# Fitting a minibinder to an Acinetobacter CdiI protein

The binding site on this CdiI immunity protein domain-containing protein from Acinetobacter posed a problem of mixed chemistry. Aromatic rings, leucines and a methionine lay close to charged aspartates and lysines. Covering oily groups is generally favorable, but taking water away from a charge is costly unless a new partner replaces it.

The target sequence: MYLMHIWTFKSMKEGESLFAYQIQKEFADILVSIFDQETLPLISDLSYVDYDLYSDRQLYQLINEFKKLIEIYTAFIDEISKIISFLEKAIECNEKILFDPFRESILGLNIFEFS

The starting minibinder, 64 residues long: SMSQKEKFEKLLKALKEKDDKAVSEAAKETGGPVIAWAGVRQGAFTREEFEKEIEEILREIEAQ

Every structure, gain, loss and tie described here was estimated by computation, and none was measured. Each candidate was made from the best design so far, called the parent, and ranked against it.

At the start, the binder's third helix lay across target Trp7, Phe9, Tyr51 and Leu98. The following loop and fourth helix met the target around Met12, with the helix also reaching Phe112 and Phe114.

## The third helix and its neighbors

With binder glutamine 42 changed to tyrosine, the complex was predicted to form less readily. The glutamine, in the third helix, had rested against target Leu53 and hydrogen-bonded to Ser55. A rigid ring may have been unable to do the same, but this candidate gave no reliable structure to check.

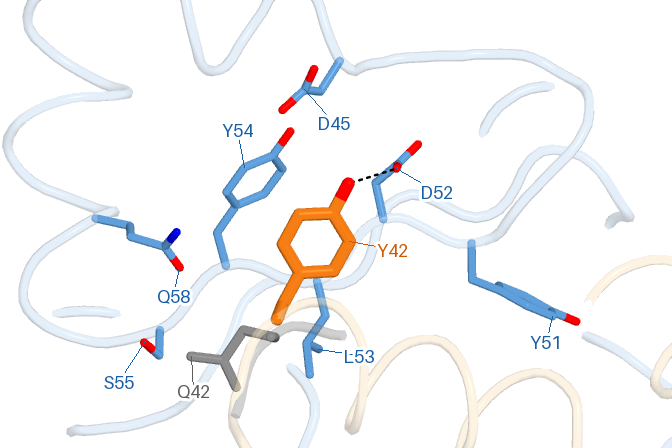
Glutamine 42 (gray) to tyrosine (orange), with target residues including Leu53 and Ser55 in blue. These views use one predicted model apiece and draw its polar contacts as dashes; the text goes by what most predictions agree on, which may be fewer bonds.

Predicted affinity after glutamate 49 to tryptophan was essentially unaltered. In the binder's fourth helix, the glutamate had only grazed target Met12, whereas the larger ring packed against it. The binder also shifted, trading contacts elsewhere, which may have offset any benefit. The parent stayed.

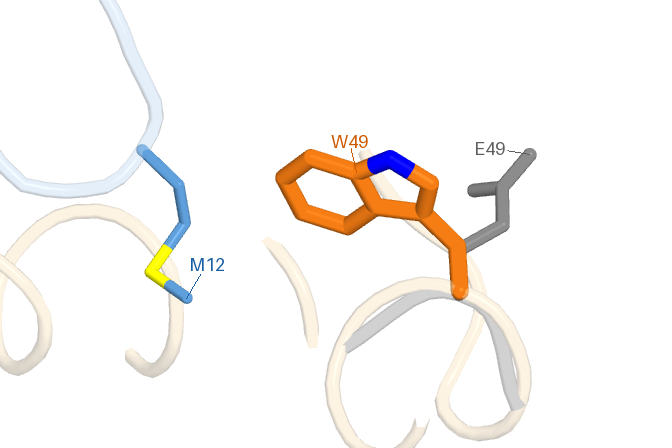
Glutamate 49 to tryptophan beside target Met12, with the old binder laid onto the new pose.

The outcome of arginine 41 to lysine together with phenylalanine 45 to isoleucine was a predicted loss of binding. Binder Arg41 had hydrogen-bonded to the target's Tyr51 backbone and formed a salt bridge with Asp52, while binder Phe45, in the following loop, covered target Phe9, Ser11 and Met12. Lysine offers fewer hydrogen bonds and isoleucine less surface, but no dependable model emerged, and either could have been responsible.

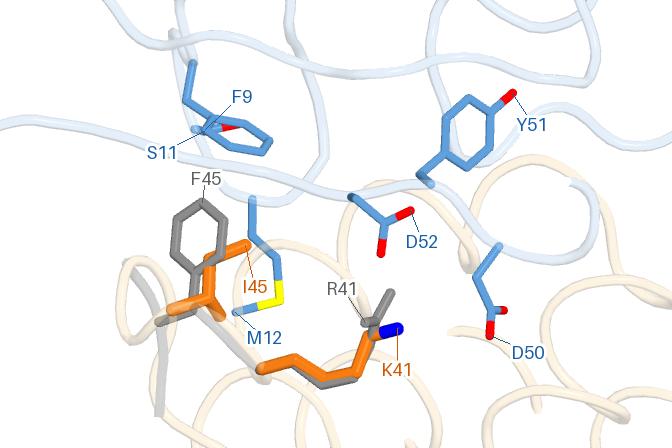
Arginine 41 to lysine and phenylalanine 45 to isoleucine, overlaid on the parent's pose near target Phe9, Met12, Tyr51 and Asp52.

For phenylalanine 45 to tyrosine with isoleucine 57 to valine, the computed verdict was a loss. One mutation added a hydroxyl to the ring near target Phe9 and Met12. The other shortened a fourth-helix side chain that had touched target Phe112 and Phe114. The new arrangement was uncertain, and their effects could not be separated.

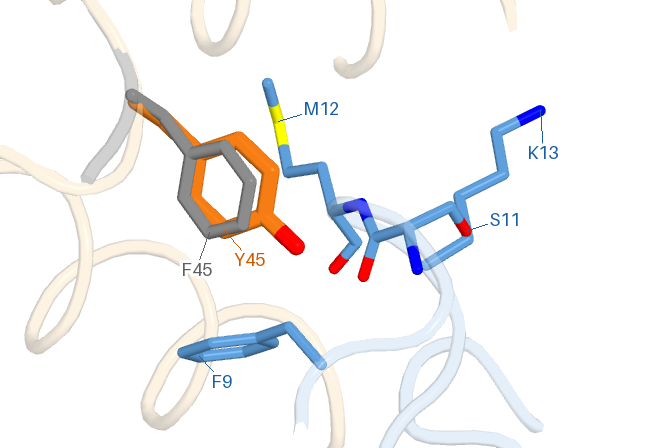
Phenylalanine 45 to tyrosine, overlaid on the parent's pose near target Phe9, Ser11, Met12 and Lys13.

Carrying glycine 32 to glutamate, the binder was expected to bind about as before. The glycine, in the loop before the third helix, had brushed target Ile111 and Phe112; the glutamate hydrogen-bonded to the backbone of target Gly15. A shift brought binder Ile57 and Glu60 to target Lys13 but cost contacts with Phe112, Ser55 and Ser11. The trade looked even, and the candidate was set aside.

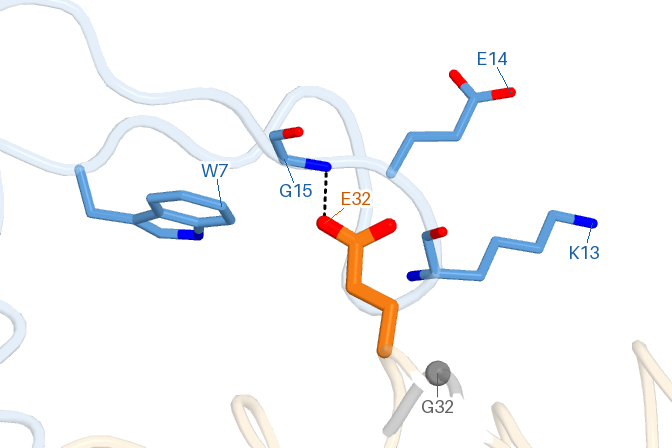
Glycine 32 to glutamate near target Lys13 and Gly15, with the old binder laid onto the new pose.

When alanine 36 was changed to aspartate, the complex was predicted to form far less readily. This small third-helix residue had nestled against target Met12 and Phe112. No trustworthy structure resulted, but putting a charge among those oily groups was a likely penalty.

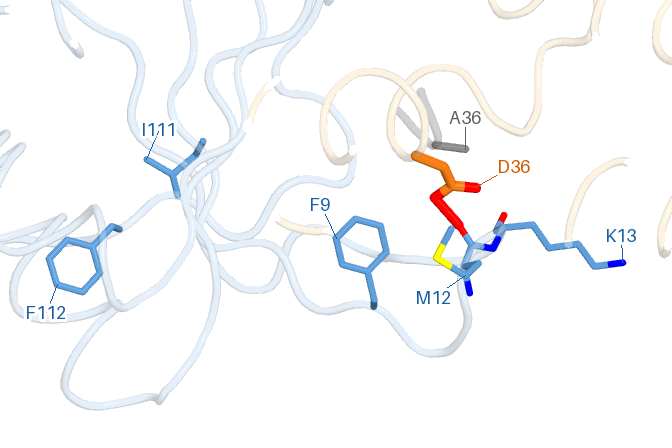
Alanine 36 to aspartate among target Phe9, Met12, Lys13, Ile111 and Phe112.

Modelled affinity after alanine 36 to leucine was severely compromised, and the binder could not be placed with confidence. Leucine should have suited the chemistry of target Met12 and Phe112. Since charged and oily replacements both fared badly, the position probably had room only for something small.

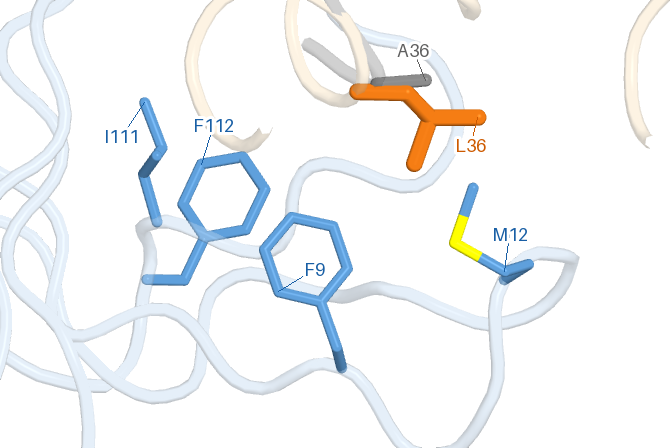
Alanine 36 to leucine among target Phe9, Met12, Ile111 and Phe112.

## The loops around the target's Met12

Phenylalanine 45 to tyrosine, paired with isoleucine 61 to alanine, produced a predicted loss of binding. Binder Ile61 had leaned on target Phe114 from the fourth helix, a long reach for alanine, though the new contacts were unresolved. Both candidates containing Tyr45 had lost ground, which cast suspicion on the hydroxyl without isolating it.

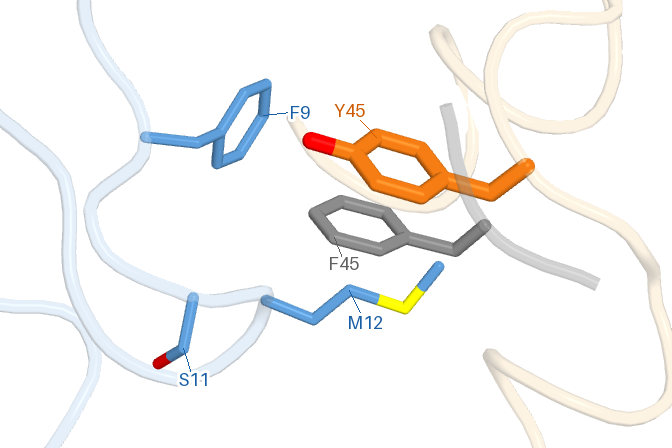
Phenylalanine 45 to tyrosine beside target Phe9, Ser11 and Met12.

The computed verdict on glycine 32 to glutamate with proline 33 to leucine was a gain, and this candidate became the parent. Binder Pro33 had rested on target Phe112. In the shifted complex, Leu33 lay against target Met12 and Lys13, and binder Glu32, replacing a glycine that had made little contact, also met Lys13. Binder Ile57 and Glu60 engaged that lysine too, while Gln42 lost its hydrogen bond to target Ser55 and gained a backbone one with Gln58.

Glu32 alone had been neutral, even with those Ile57 and Glu60 contacts. Adding leucine therefore seemed to make the difference, perhaps by covering the methionine and the lysine's hydrocarbon stem. Whether it needed the glutamate was not tested.

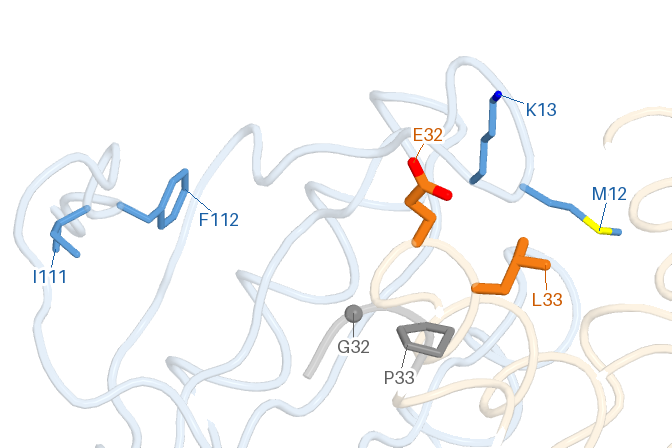
Glycine 32 to glutamate and proline 33 to leucine, with target Met12, Lys13, Ile111 and Phe112.

## Along the target's strands

With glutamine 42 changed to phenylalanine, the new parent's complex was expected to form less readily. Binder Gln42 had been hydrogen-bonding to target Asp52 and packing against Leu53 and Tyr54. The ring touched the same residues but lost that bond and the backbone bond with Gln58, suggesting that packing was a poor substitute for polar contact here.

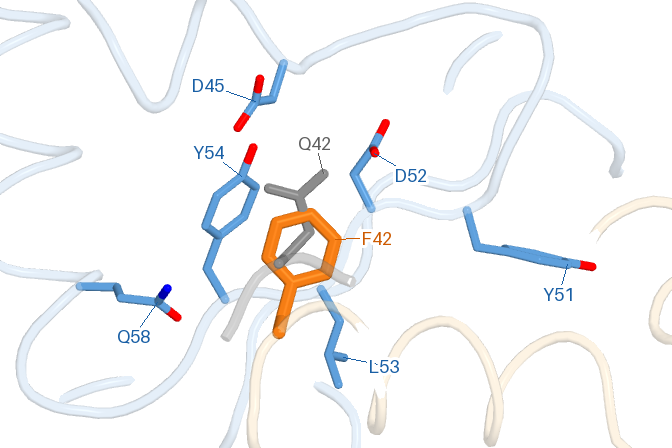
Glutamine 42 to phenylalanine near target Asp52, Leu53, Tyr54 and Gln58.

Predicted affinity fell sharply with glycine 39 to methionine. The glycine, in the binder's third helix, had only skimmed target Leu53. Sparse contact need not mean spare room, and a long side chain may have held the helix off the target, although no reliable model showed this.

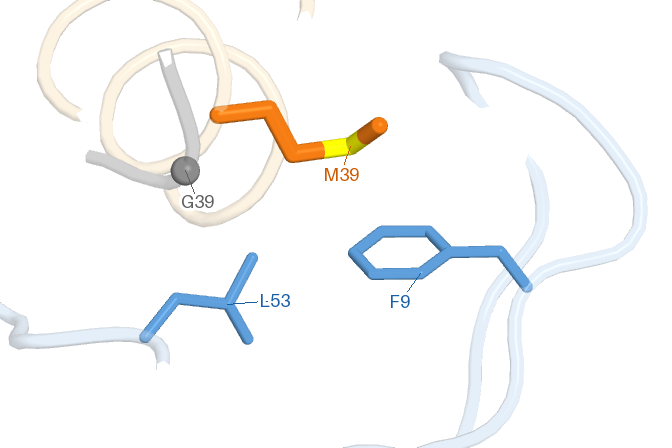
Glycine 39 to methionine beside target Phe9 and Leu53.

The result of phenylalanine 45 to glutamine was a loss in modelled binding. In this parent, the binder's ring had contacted target Phe9, Met12, Leu53 and Lys96, whereas glutamine scarcely reached Met12. New contacts elsewhere, with target Gly15 and Tyr54, apparently did not repay the missing hydrophobic cover.

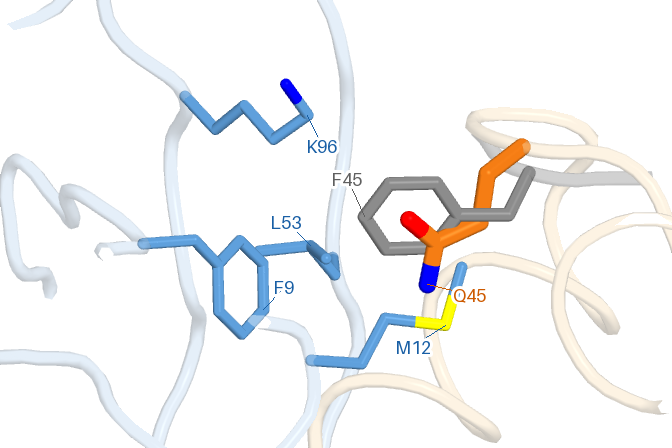
Phenylalanine 45 to glutamine among target Phe9, Met12, Leu53 and Lys96.

For alanine 38 to tyrosine with isoleucine 57 to tryptophan, the predicted verdict was a loss. Binder Ala38 had touched target Tyr51; tyrosine kept that contact, hydrogen-bonded to its backbone and reached Leu53. However, binder Trp57 found no steady partner where isoleucine had met target Lys13, and the binder shifted, taking Leu33 off Met12 and Lys13. Local gains seemed to be outweighed across the interface, though neither mutation could be blamed alone.

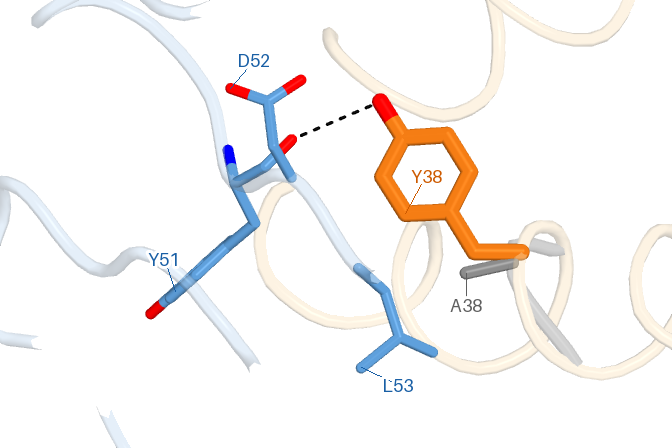
Alanine 38 to tyrosine near target Tyr51, Asp52 and Leu53, with the old binder laid onto the new pose.

Given glutamine 42 to tryptophan, the binder was predicted to engage the target far less readily. No credible structure emerged. The bulkiest aromatic plausibly fitted poorly beside target Leu53 and Tyr54 while giving up glutamine's hydrogen bond to Asp52.

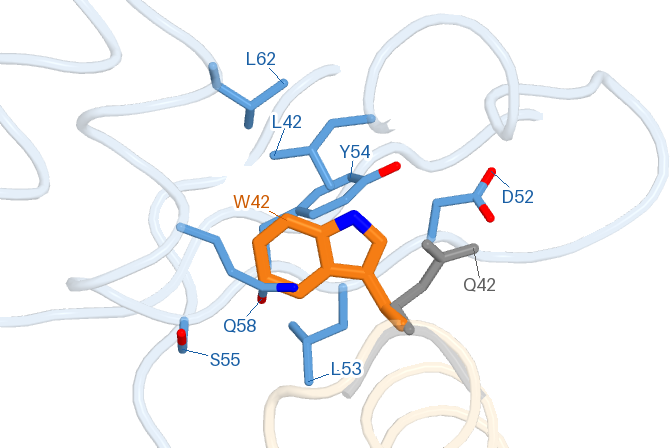
Glutamine 42 to tryptophan, overlaid on the parent's pose near target Asp52, Leu53, Tyr54 and Gln58.

When phenylalanine 45 was changed to proline, the complex was expected to form far less readily, and its geometry was uncertain. Proline could hardly replace the ring's reach across target Phe9, Met12, Leu53 and Lys96. It also restricts the backbone and may have distorted the binder's loop, which would explain a larger loss than with glutamine.

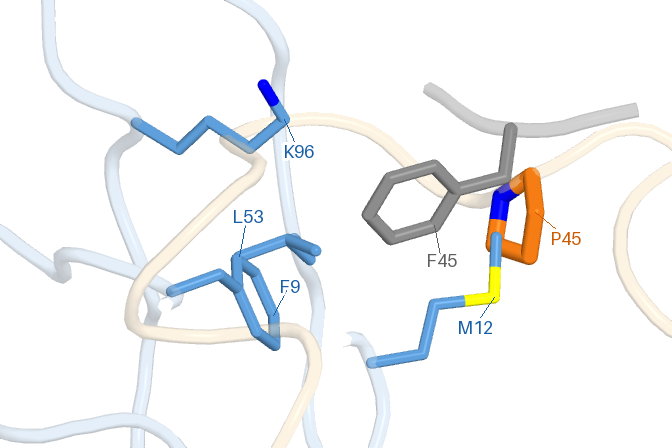
Phenylalanine 45 to proline, overlaid on the parent's pose near target Phe9, Met12, Leu53 and Lys96.

Computed affinity for isoleucine 35 to alanine with alanine 38 to leucine was badly compromised. Binder Ile35 had sat among target Trp7, Phe9, Tyr51 and Leu98, with Ala38 a helical turn away against Tyr51. The pair may have opened a cavity and crowded its edge, but there was no dependable structure and no way to divide the blame.

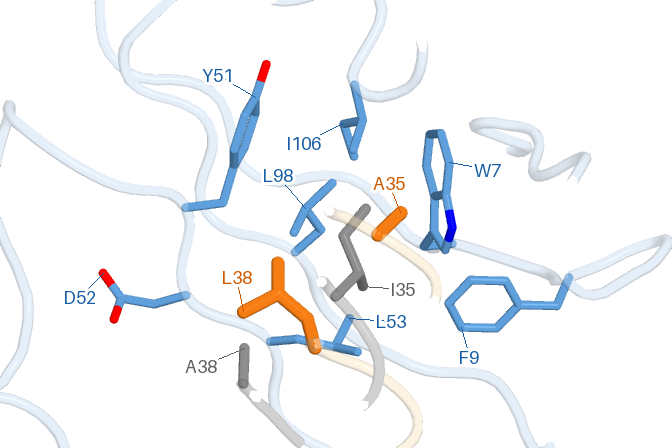
Isoleucine 35 to alanine and alanine 38 to leucine near target Trp7, Phe9, Tyr51 and Leu98.

Isoleucine 35 to threonine brought a predicted loss of binding. Threonine still touched target Trp7, Phe9, Tyr51 and Leu98, and binder Ser24 gained a hydrogen bond to target Asp50, so the contacts alone did not explain the result. A smaller, more polar side chain presumably suited this oily cluster less well.

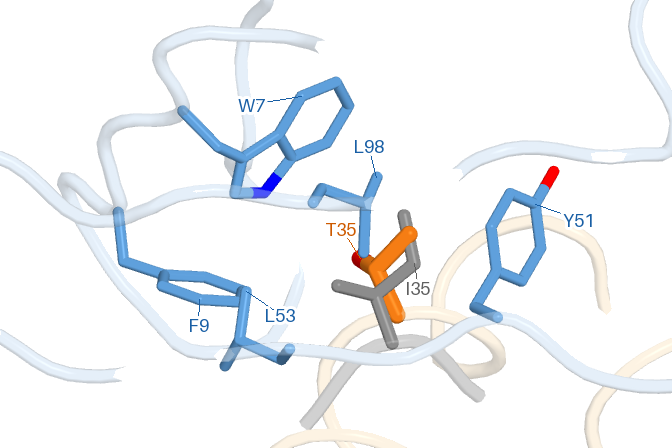
Isoleucine 35 to threonine among target Trp7, Phe9, Tyr51, Leu53 and Leu98.

## The edge around the target's Tyr54

The verdict on glutamine 42 to arginine was a large predicted gain, making this candidate the parent. Binder Arg42 kept the packing against target Tyr54 and the backbone hydrogen bond with Gln58. It left Asp52 and Leu53 and formed a salt bridge with target Asp45. Its length and positive charge probably supplied a pairing that neither glutamine nor the aromatics could offer.

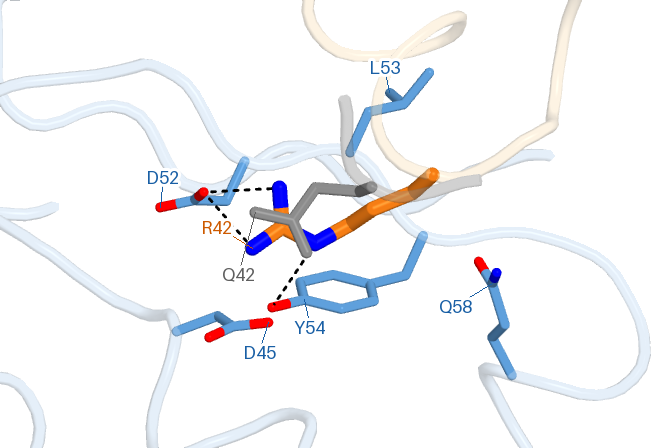
Glutamine 42 to arginine with target Asp45, Asp52, Leu53, Tyr54 and Gln58.

Carrying arginine 42 to phenylalanine and alanine 44 to isoleucine, the binder was expected to bind far less readily. In its loop, Ile44 packed against target Leu53, Ser55 and Lys96, which alanine had hardly reached. Binder Phe42 lay against target Asp52, Leu53 and Tyr54 but lacked the links to Asp45 and Gln58. Earlier results pointed to losing arginine as the likely cause, although Ile44 was never tried alone.

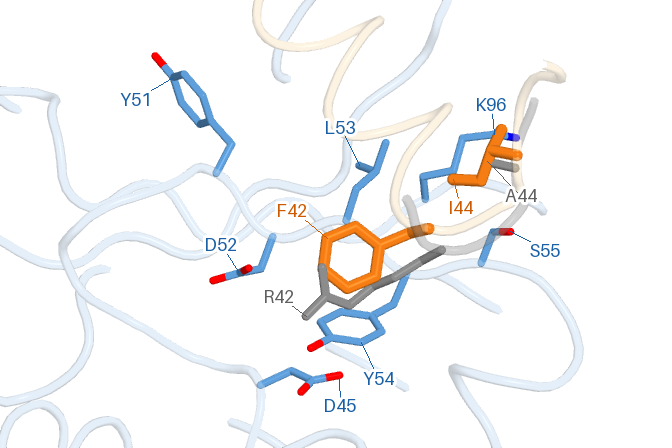
Arginine 42 to phenylalanine and alanine 44 to isoleucine near target Asp45, Leu53, Tyr54, Ser55 and Lys96.

## The whole interface

The best design carried glycine 32 to glutamate, proline 33 to leucine and glutamine 42 to arginine. It ranked far above the start in predicted binding, with a confidently modelled interface.

Its sequence: SMSQKEKFEKLLKALKEKDDKAVSEAAKETGELVIAWAGVRRGAFTREEFEKEIEEILREIEAQ

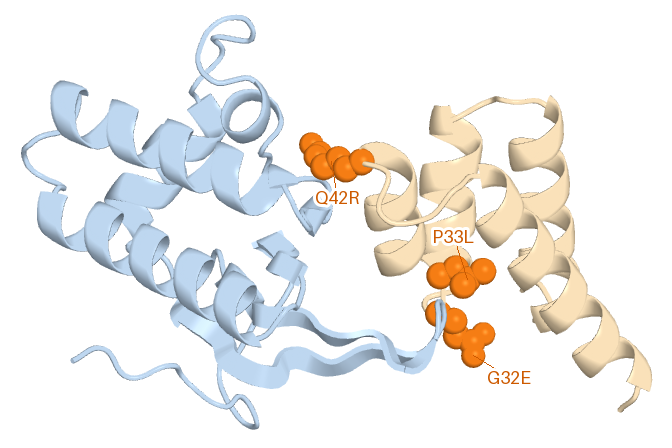
The final complex, with the target pale blue, the binder pale orange and side chains that differ from the start as orange spheres.

The predictions favored a snug hydrophobic center: isoleucine at binder position 35 against target Trp7, Phe9, Tyr51 and Leu98, phenylalanine at 45 over Phe9 and Met12, and leucine at 33, alongside Glu32, against Met12 and Lys13. Around it they favored complementary charge, above all binder Arg42 reaching target Asp45. The final model also paired binder Lys28 and Arg41 with target Asp50, and binder Glu60 with target Lys13, though these were not tested individually.

They argued against aromatic rings at binder position 42, smaller or more polar residues at 35 and 45, and added bulk at 36 and 39, where alanine and glycine fared best. Alanine also looked safest at 38, although that evidence came only from paired mutations.